# Side-chain requirements for a minibinder against a bacterial HMA domain-containing protein

The site examined on this bacterial HMA domain-containing protein posed a mixed chemical problem. Nonpolar side chains lay beside glutamates and the backbone of a strand and loop, so a partner had to cover greasy surface while accommodating charges and hydrogen-bonding groups. The starting point was a 93-residue helical minibinder.

Target sequence: MTKVEVNYEFTAPFEEAWTGAIERLHGIYGMQLIQLAPGLDRLKVGFDASRLKITDVESQLRQAGLPLRRVD

Starting binder sequence: SLRRILSLMKELIELVQAKASEGSEFFKNDLETAEALRKELKNVEDDPEEIRKVLNMIRIQGRLFLNQLKKSDEDHDEIKSILEEIISAIESQ

The binder's second helix lay against target Gln35 and Pro38. Its third ran from the target's Gly39 and Leu40 to the helix bearing Glu16, Thr19 and Glu23. Each step mutated the running best and was compared with it. All structures and outcomes were computed, and none was measured experimentally.

## 1. D30N

D30N seemed to enhance predicted affinity and was carried forward. Neither residue at this second-helix position touched the target steadily. Elsewhere, binder Asn67 gained a hydrogen bond to target Glu23, while binder Arg63 lost its salt bridge to target Glu16. Removing a negative charge may have suited the acidic site, but any effect was indirect.

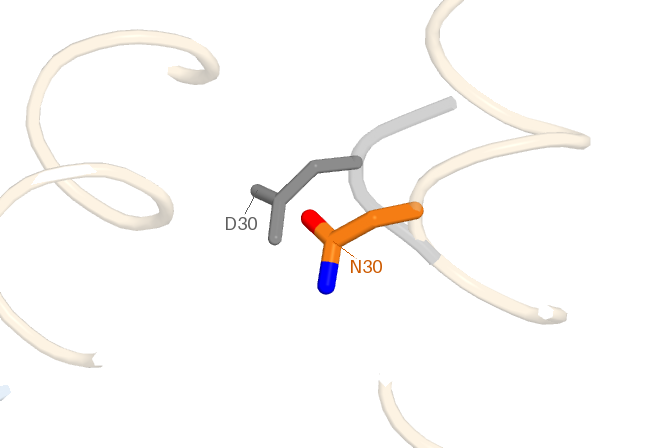
D30N, with no target residue near enough to draw; in close-ups the old side chain is gray, the new one orange and target residues blue. These views use one predicted model apiece and draw its polar contacts as dashes; the text follows the consensus of the predictions, so the two can differ.

## 2. Q61M/L64G/N67H

With Q61M/L64G/N67H in place, the binder was predicted to underperform the running best. On the third helix, Gln61 had hydrogen-bonded to the backbone of target Leu36 and Ala37, and Leu64 had rested against target Thr19, Ile22, Glu23 and Leu36. In a different pose, Met61 made no lasting contact, Gly64 only grazed target His26 and Ile34, and His67 met His26 instead of Glu23. Polar and nonpolar contacts vanished together, so no single mutation could be blamed.

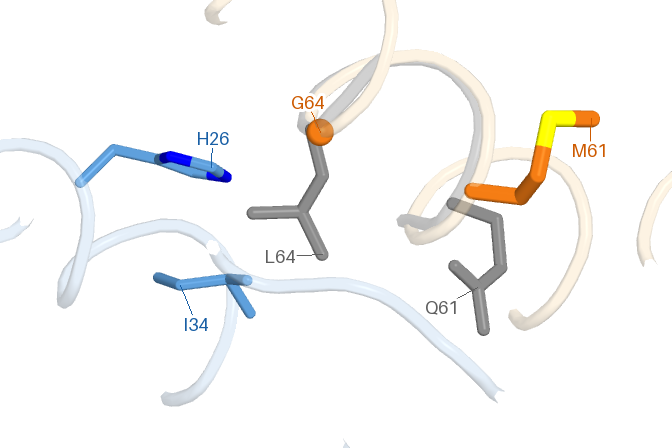
L64G and Q61M near target His26 and Ile34, with the old binder laid onto the new pose.

## 3. Q61L

The computed verdict on Q61L was reduced binding. Leucine lay against target Leu36, Pro38 and Leu40, but its side chain could not hydrogen-bond to the backbone. The added nonpolar contact apparently did not compensate for leaving those polar groups unpartnered.

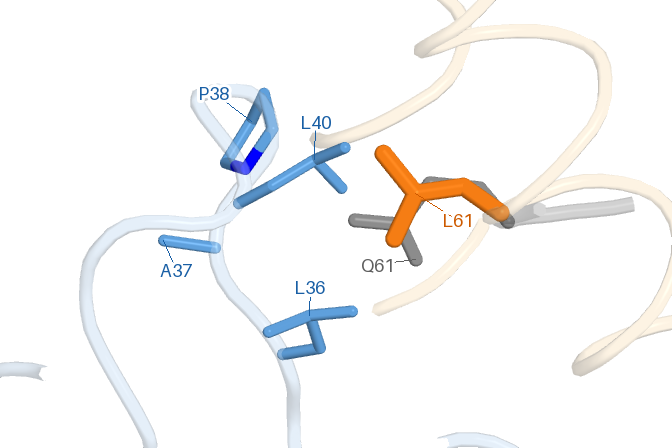
Q61L beside target Leu36, Ala37, Pro38 and Leu40.

## 4. Q61N

Binding was modelled for Q61N, which hurt it severely. The amide, shorter by one carbon, bonded to the backbone of target Pro38 instead of Leu36 and Ala37, and no longer leaned on Leu40. Binder Ala36 also lost touch with Pro38. In this background, retaining an amide was not enough.

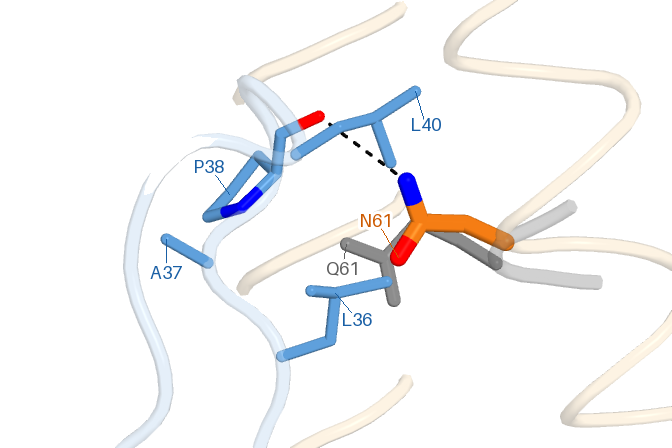
Q61N beside target Leu36, Ala37, Pro38 and Leu40.

## 5. T33M/R63H/N67H

T33M/R63H/N67H seemed to diminish predicted affinity. Met33, on the second helix, added target Ala37 to threonine's contact with Pro38, but binder Ala36 parted from that proline. His63, like the arginine, hardly reached target Glu23, while His67 touched it without asparagine's hydrogen bond. Either loss could have contributed.

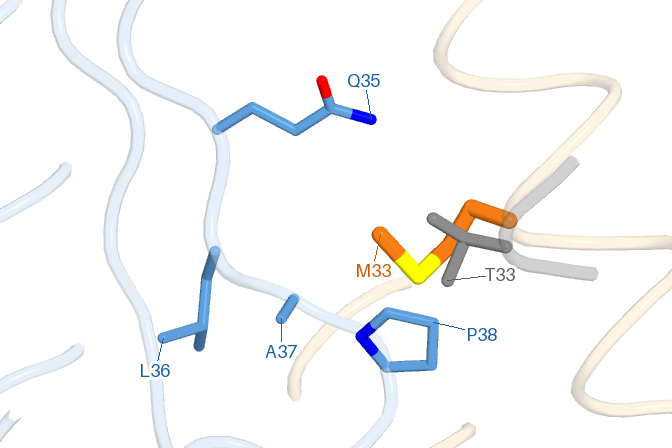
T33M beside target Gln35, Leu36, Ala37 and Pro38.

## 6. R63V

With R63V in place, the binder appeared in the model to match the running best, and the mutation was not kept. Both side chains only brushed target Glu23. Having already lost its salt bridge, the arginine probably had little to contribute.

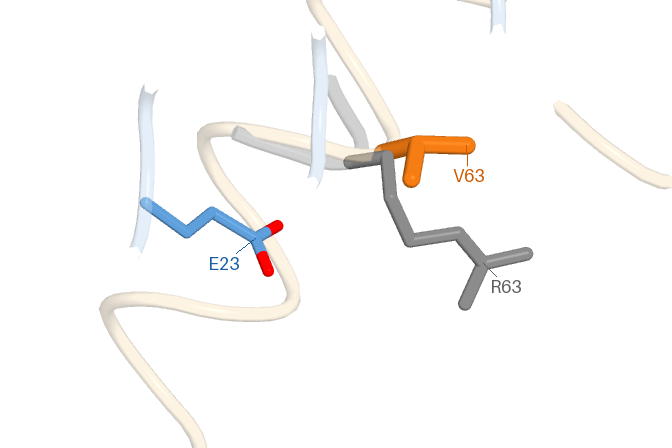
R63V near target Glu23.

## 7. I60K/L64A

The predicted verdict on I60K/L64A was greatly reduced binding. Binder Ile60 had covered target Phe14, Thr19 and Leu40, adjoining the patch beneath Leu64. The variant could not be placed reliably on the target, plausibly because one mutation brought charge to nonpolar surface while the other removed bulk.

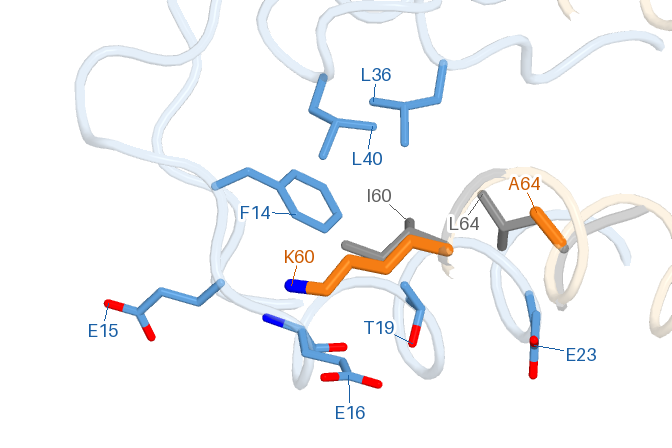
I60K/L64A laid onto the earlier pose, with target Phe14, Glu16, Thr19, Glu23, Leu36 and Leu40.

## 8. Q61S

Q61S, when evaluated, sharply lowered predicted binding. Serine scarcely reached target Leu40 and formed no backbone hydrogen bond, and binder Leu64 lost contact with target Thr19. The hydroxyl was presumably too close to its own helix to replace the amide.

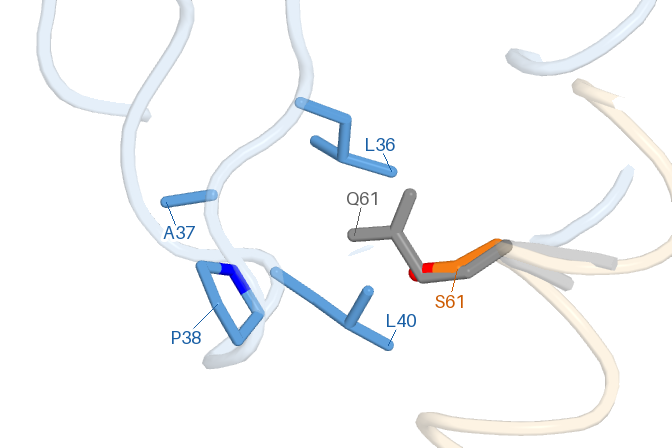
Q61S beside target Leu36, Ala37, Pro38 and Leu40.

## 9. T33F/Q61G

T33F/Q61G seemed to diminish computed affinity substantially. Phe33 met target Leu36 and Ala37 rather than Pro38, and Gly61 offered no stable contact. The pose shifted, separating binder Ile60 from target Leu40 and binder Leu64 from target Leu36. The bulky ring, the missing amide or both may have unseated the third helix.

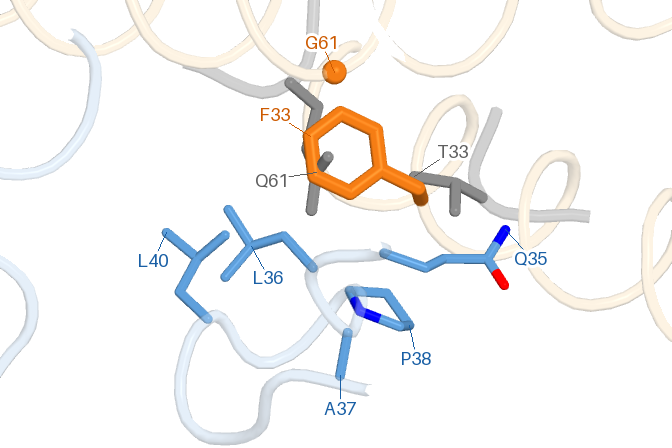
T33F/Q61G beside target Gln35, Leu36, Ala37, Pro38 and Leu40.

## 10. N43R/Q68R

With N43R/Q68R in place, the binder was predicted to outbind the running best, and both mutations were retained. Position 43, on the second helix, had no persistent target contact before or after. On the third, Gln68 had hydrogen-bonded to target His26, whereas Arg68 lay against both His26 and Glu23. A long cation beside a glutamate was chemically reasonable, although the shares of the two arginines were not separated.

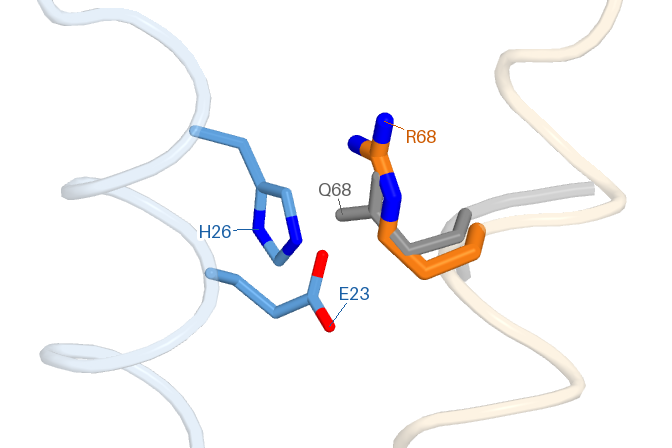
Q68R beside target Glu23 and His26.

## 11. M57Y/R68L

The modelled verdict on M57Y/R68L was much weaker binding. Tyr57, on the third helix, covered target Gly39 and Leu40 as methionine had, while Leu68 kept target His26 but left Glu23. Binder Thr33, Ile60 and Leu64 lost contacts with target Pro38, Glu16 and Thr19, respectively, suggesting a broader loosening of the fit.

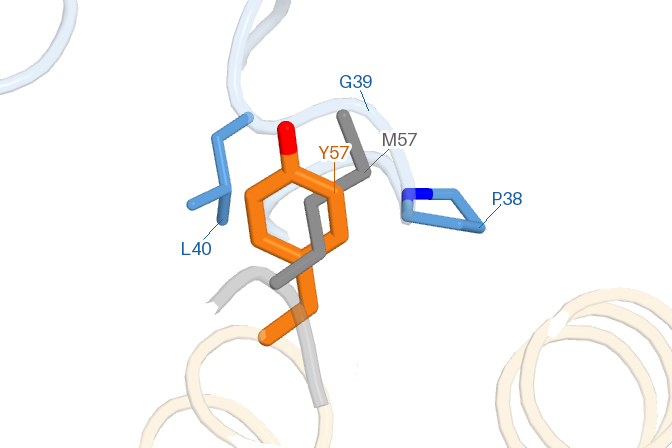
M57Y beside target Pro38, Gly39 and Leu40.

## 12. I60N

Binding was computed for I60N, which impaired it heavily. Isoleucine had contacted target Phe14, Glu16, Thr19 and Leu40, and asparagine left no dependable pose. Because the sizes were similar, this single mutation pointed to a need for nonpolar character at binder position 60.

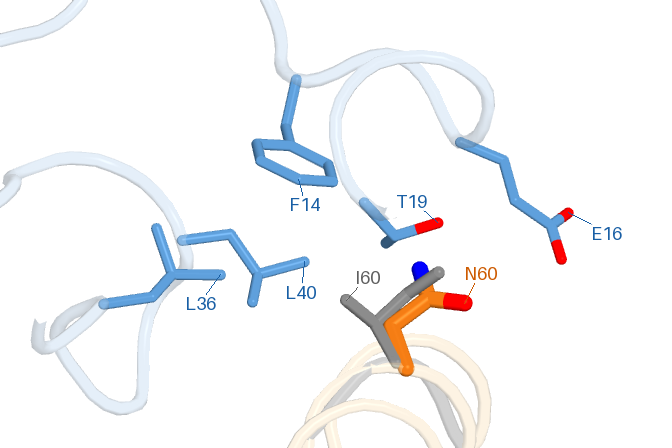
I60N laid onto the earlier pose, with target Phe14, Glu16, Thr19, Leu36 and Leu40.

## 13. N29E/L37M/L64I

N29E/L37M/L64I seemed to cut predicted affinity steeply. On the second helix, Glu29 touched target Gln32 instead of Gln35, and Met37 gave up leucine's contact with target Pro38. Ile64 kept the target helix but missed Leu36. In the shifted pose, binder Glu40 replaced Thr33 and Ala36 against Pro38, and binder Glu32 approached target Glu5. Altered packing and charge repulsion were both possible causes.

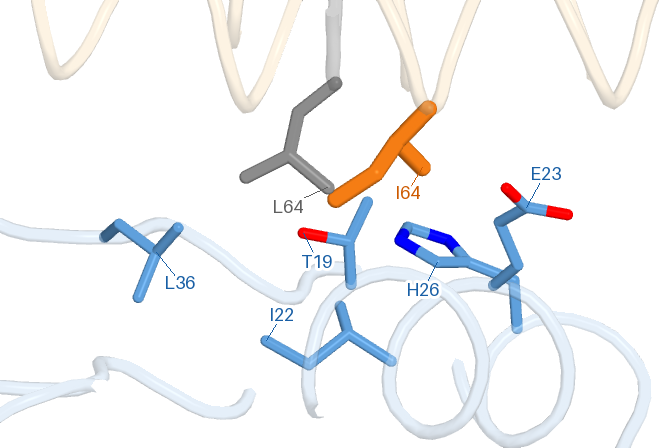
L64I beside target Thr19, Ile22, Glu23, His26 and Leu36.

## 14. R59Y/L64F

With R59Y/L64F in place, the modelled binder fell far short of the running best. Arg59, on the third helix, had formed a salt bridge with target Glu16, which the uncharged tyrosine merely skimmed. Phe64 retained target Thr19, Ile22 and Leu36 but not Glu23. The broken charge pair offered one explanation, and a poorly fitting ring another.

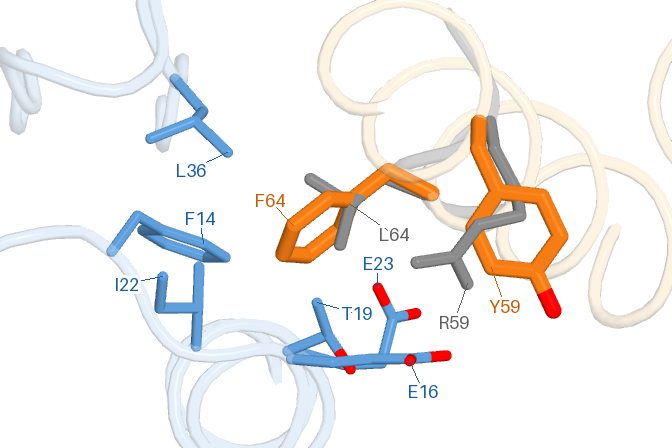
L64F and R59Y beside target Phe14, Glu16, Thr19, Ile22, Glu23 and Leu36.

## 15. Q61N/G62F/R68Q

The computed verdict on Q61N/G62F/R68Q was strongly reduced binding. Asn61 again bonded to the backbone of target Pro38, position 62 stayed clear of the target, and Gln68 touched target His26 without Glu23. Binder Ala36 lost target Pro38, and binder Ile60 lost target Glu16 and Thr19. The result echoed step 4, although the other mutations may have contributed.

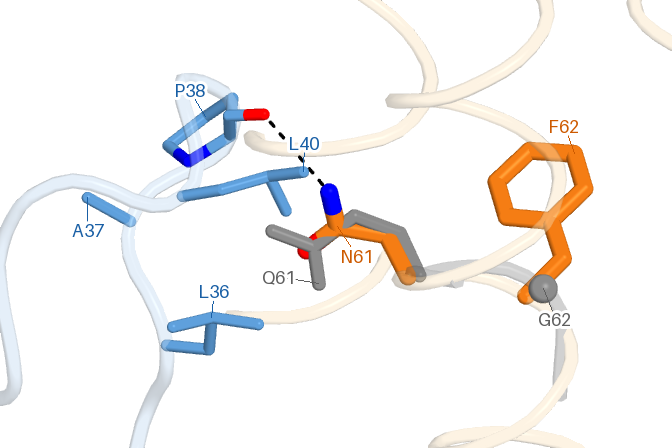
Q61N and G62F with target Leu36, Ala37, Pro38 and Leu40.

## 16. E25S/M57E

Binding was predicted for E25S/M57E, which weakened it greatly. Ser25, on the second helix, abandoned a salt bridge with target Lys3, though it also removed a like charge near target Glu5. Glu57 kept target Leu40 but lost Gly39. A carboxylate may have been poorly suited to this loop, but its effect was not isolated.

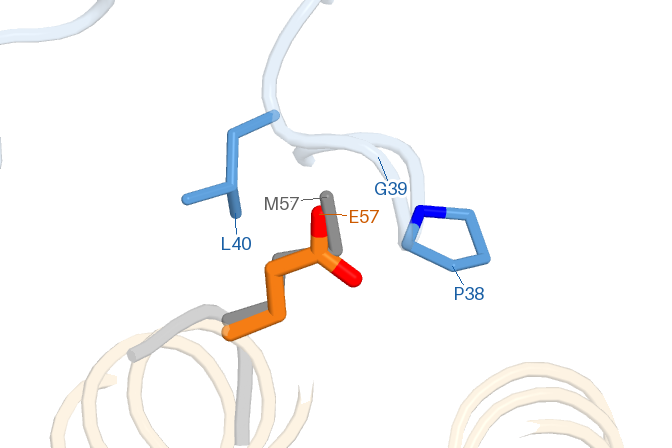
M57E beside target Pro38, Gly39 and Leu40.

## 17. I60N/Q61N

I60N/Q61N seemed to diminish modelled affinity drastically. No trustworthy pose remained to replace isoleucine's nonpolar packing and glutamine's backbone bonds. This was consistent with step 12, where I60N alone had sufficed to unsettle the complex.

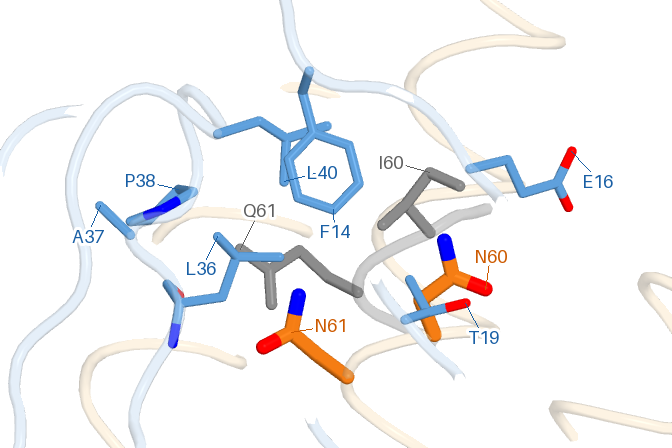
I60N/Q61N laid onto the earlier pose, with target Phe14, Glu16, Thr19, Leu36, Ala37, Pro38 and Leu40.

## 18. N29A/M57K/Q61N

With N29A/M57K/Q61N in place, the binder was expected to outbind the running best, and all three were carried forward. Ala29 still touched target Gln35, and Lys57 covered target Gly39 and Leu40, presumably with its aliphatic stem. Asn61 made the same bond to the target's Pro38 backbone as in steps 4 and 15, but this time binder Ala36 stayed against the proline. The contacts did not fully explain the reversal, which suggested that asparagine's value depended on the accompanying residues.

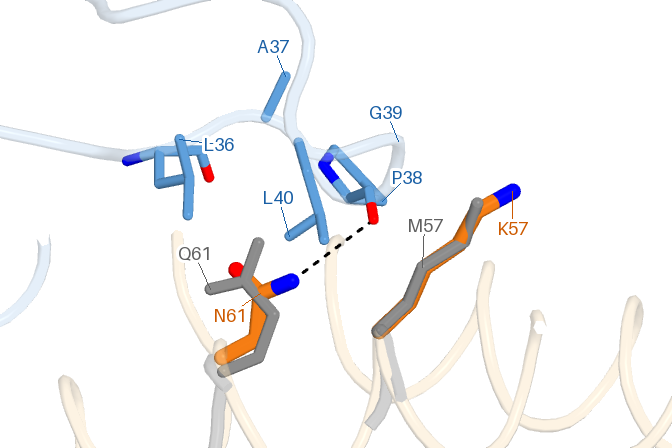
Q61N and M57K beside target Leu36, Ala37, Pro38, Gly39 and Leu40.

## 19. A29M/R59E/R68L

The predicted verdict on A29M/R59E/R68L was far poorer binding. Met29 added target Leu33 to its contact with Gln35, and binder Asn67 gained a hydrogen bond to target Glu23. However, Glu59 lost the salt bridge to target Glu16, and Leu68 touched target Glu23 and His26 without the salt bridge that Arg68 had by then formed with Glu23. Losing both charge pairs probably outweighed the gains.

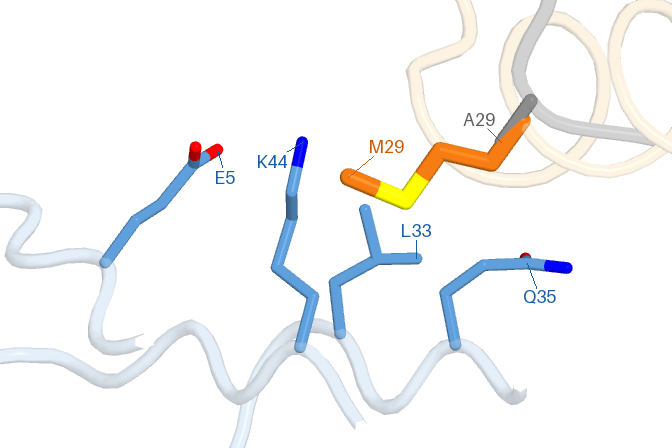
A29M with target Glu5, Leu33, Gln35 and Lys44.

## The final design and the preferences of the site

The best design overall came from step 18 and carried N29A/D30N/N43R/M57K/Q61N/Q68R. It was predicted to bind far better than the starting design, with a confidently modelled interface.

Final binder sequence: SLRRILSLMKELIELVQAKASEGSEFFKANLETAEALRKELKRVEDDPEEIRKVLNKIRINGRLFLNRLKKSDEDHDEIKSILEEIISAIESQ

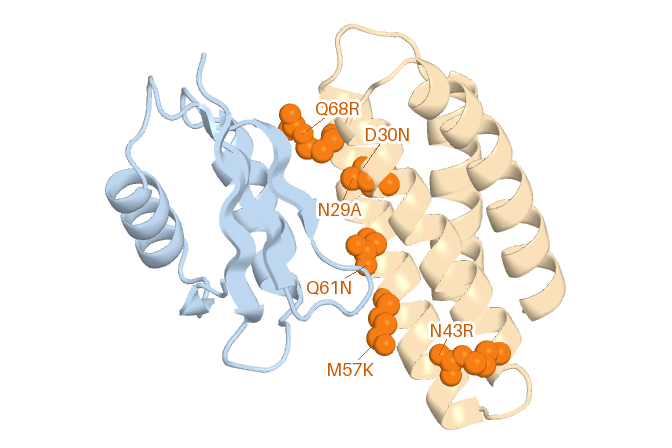
The final complex, with the target pale blue, the binder pale orange and side chains that differ from the start as orange spheres.

The predictions favored a nonpolar center on the binder's third helix, with Ile60 against target Phe14 and Leu40, and Leu64 against target Thr19, Ile22 and Leu36. The evidence was most direct at position 60, since Leu64 was only changed in combination. Beside them, position 61 did best with an amide bonded to the target backbone: glutamine originally, and asparagine only when accompanied by Ala29 and Lys57.

Around this center, the models favored Arg59 and Arg68 paired with target Glu16 and Glu23, and a long, flexible methionine or lysine at position 57 over the target's Gly39 and Leu40. On the second helix, binder Thr33, Ala36 and Leu37 enclosed target Pro38, while position 63 on the third tolerated valine.

The predictions argued against polar residues at position 60 and against very short or nonpolar side chains at position 61. Less certainly, because these changes came in groups, they also disfavored reshaping Leu64, enlarging Thr33, removing the salt-bridging arginines and adding acidic residues to the binding face.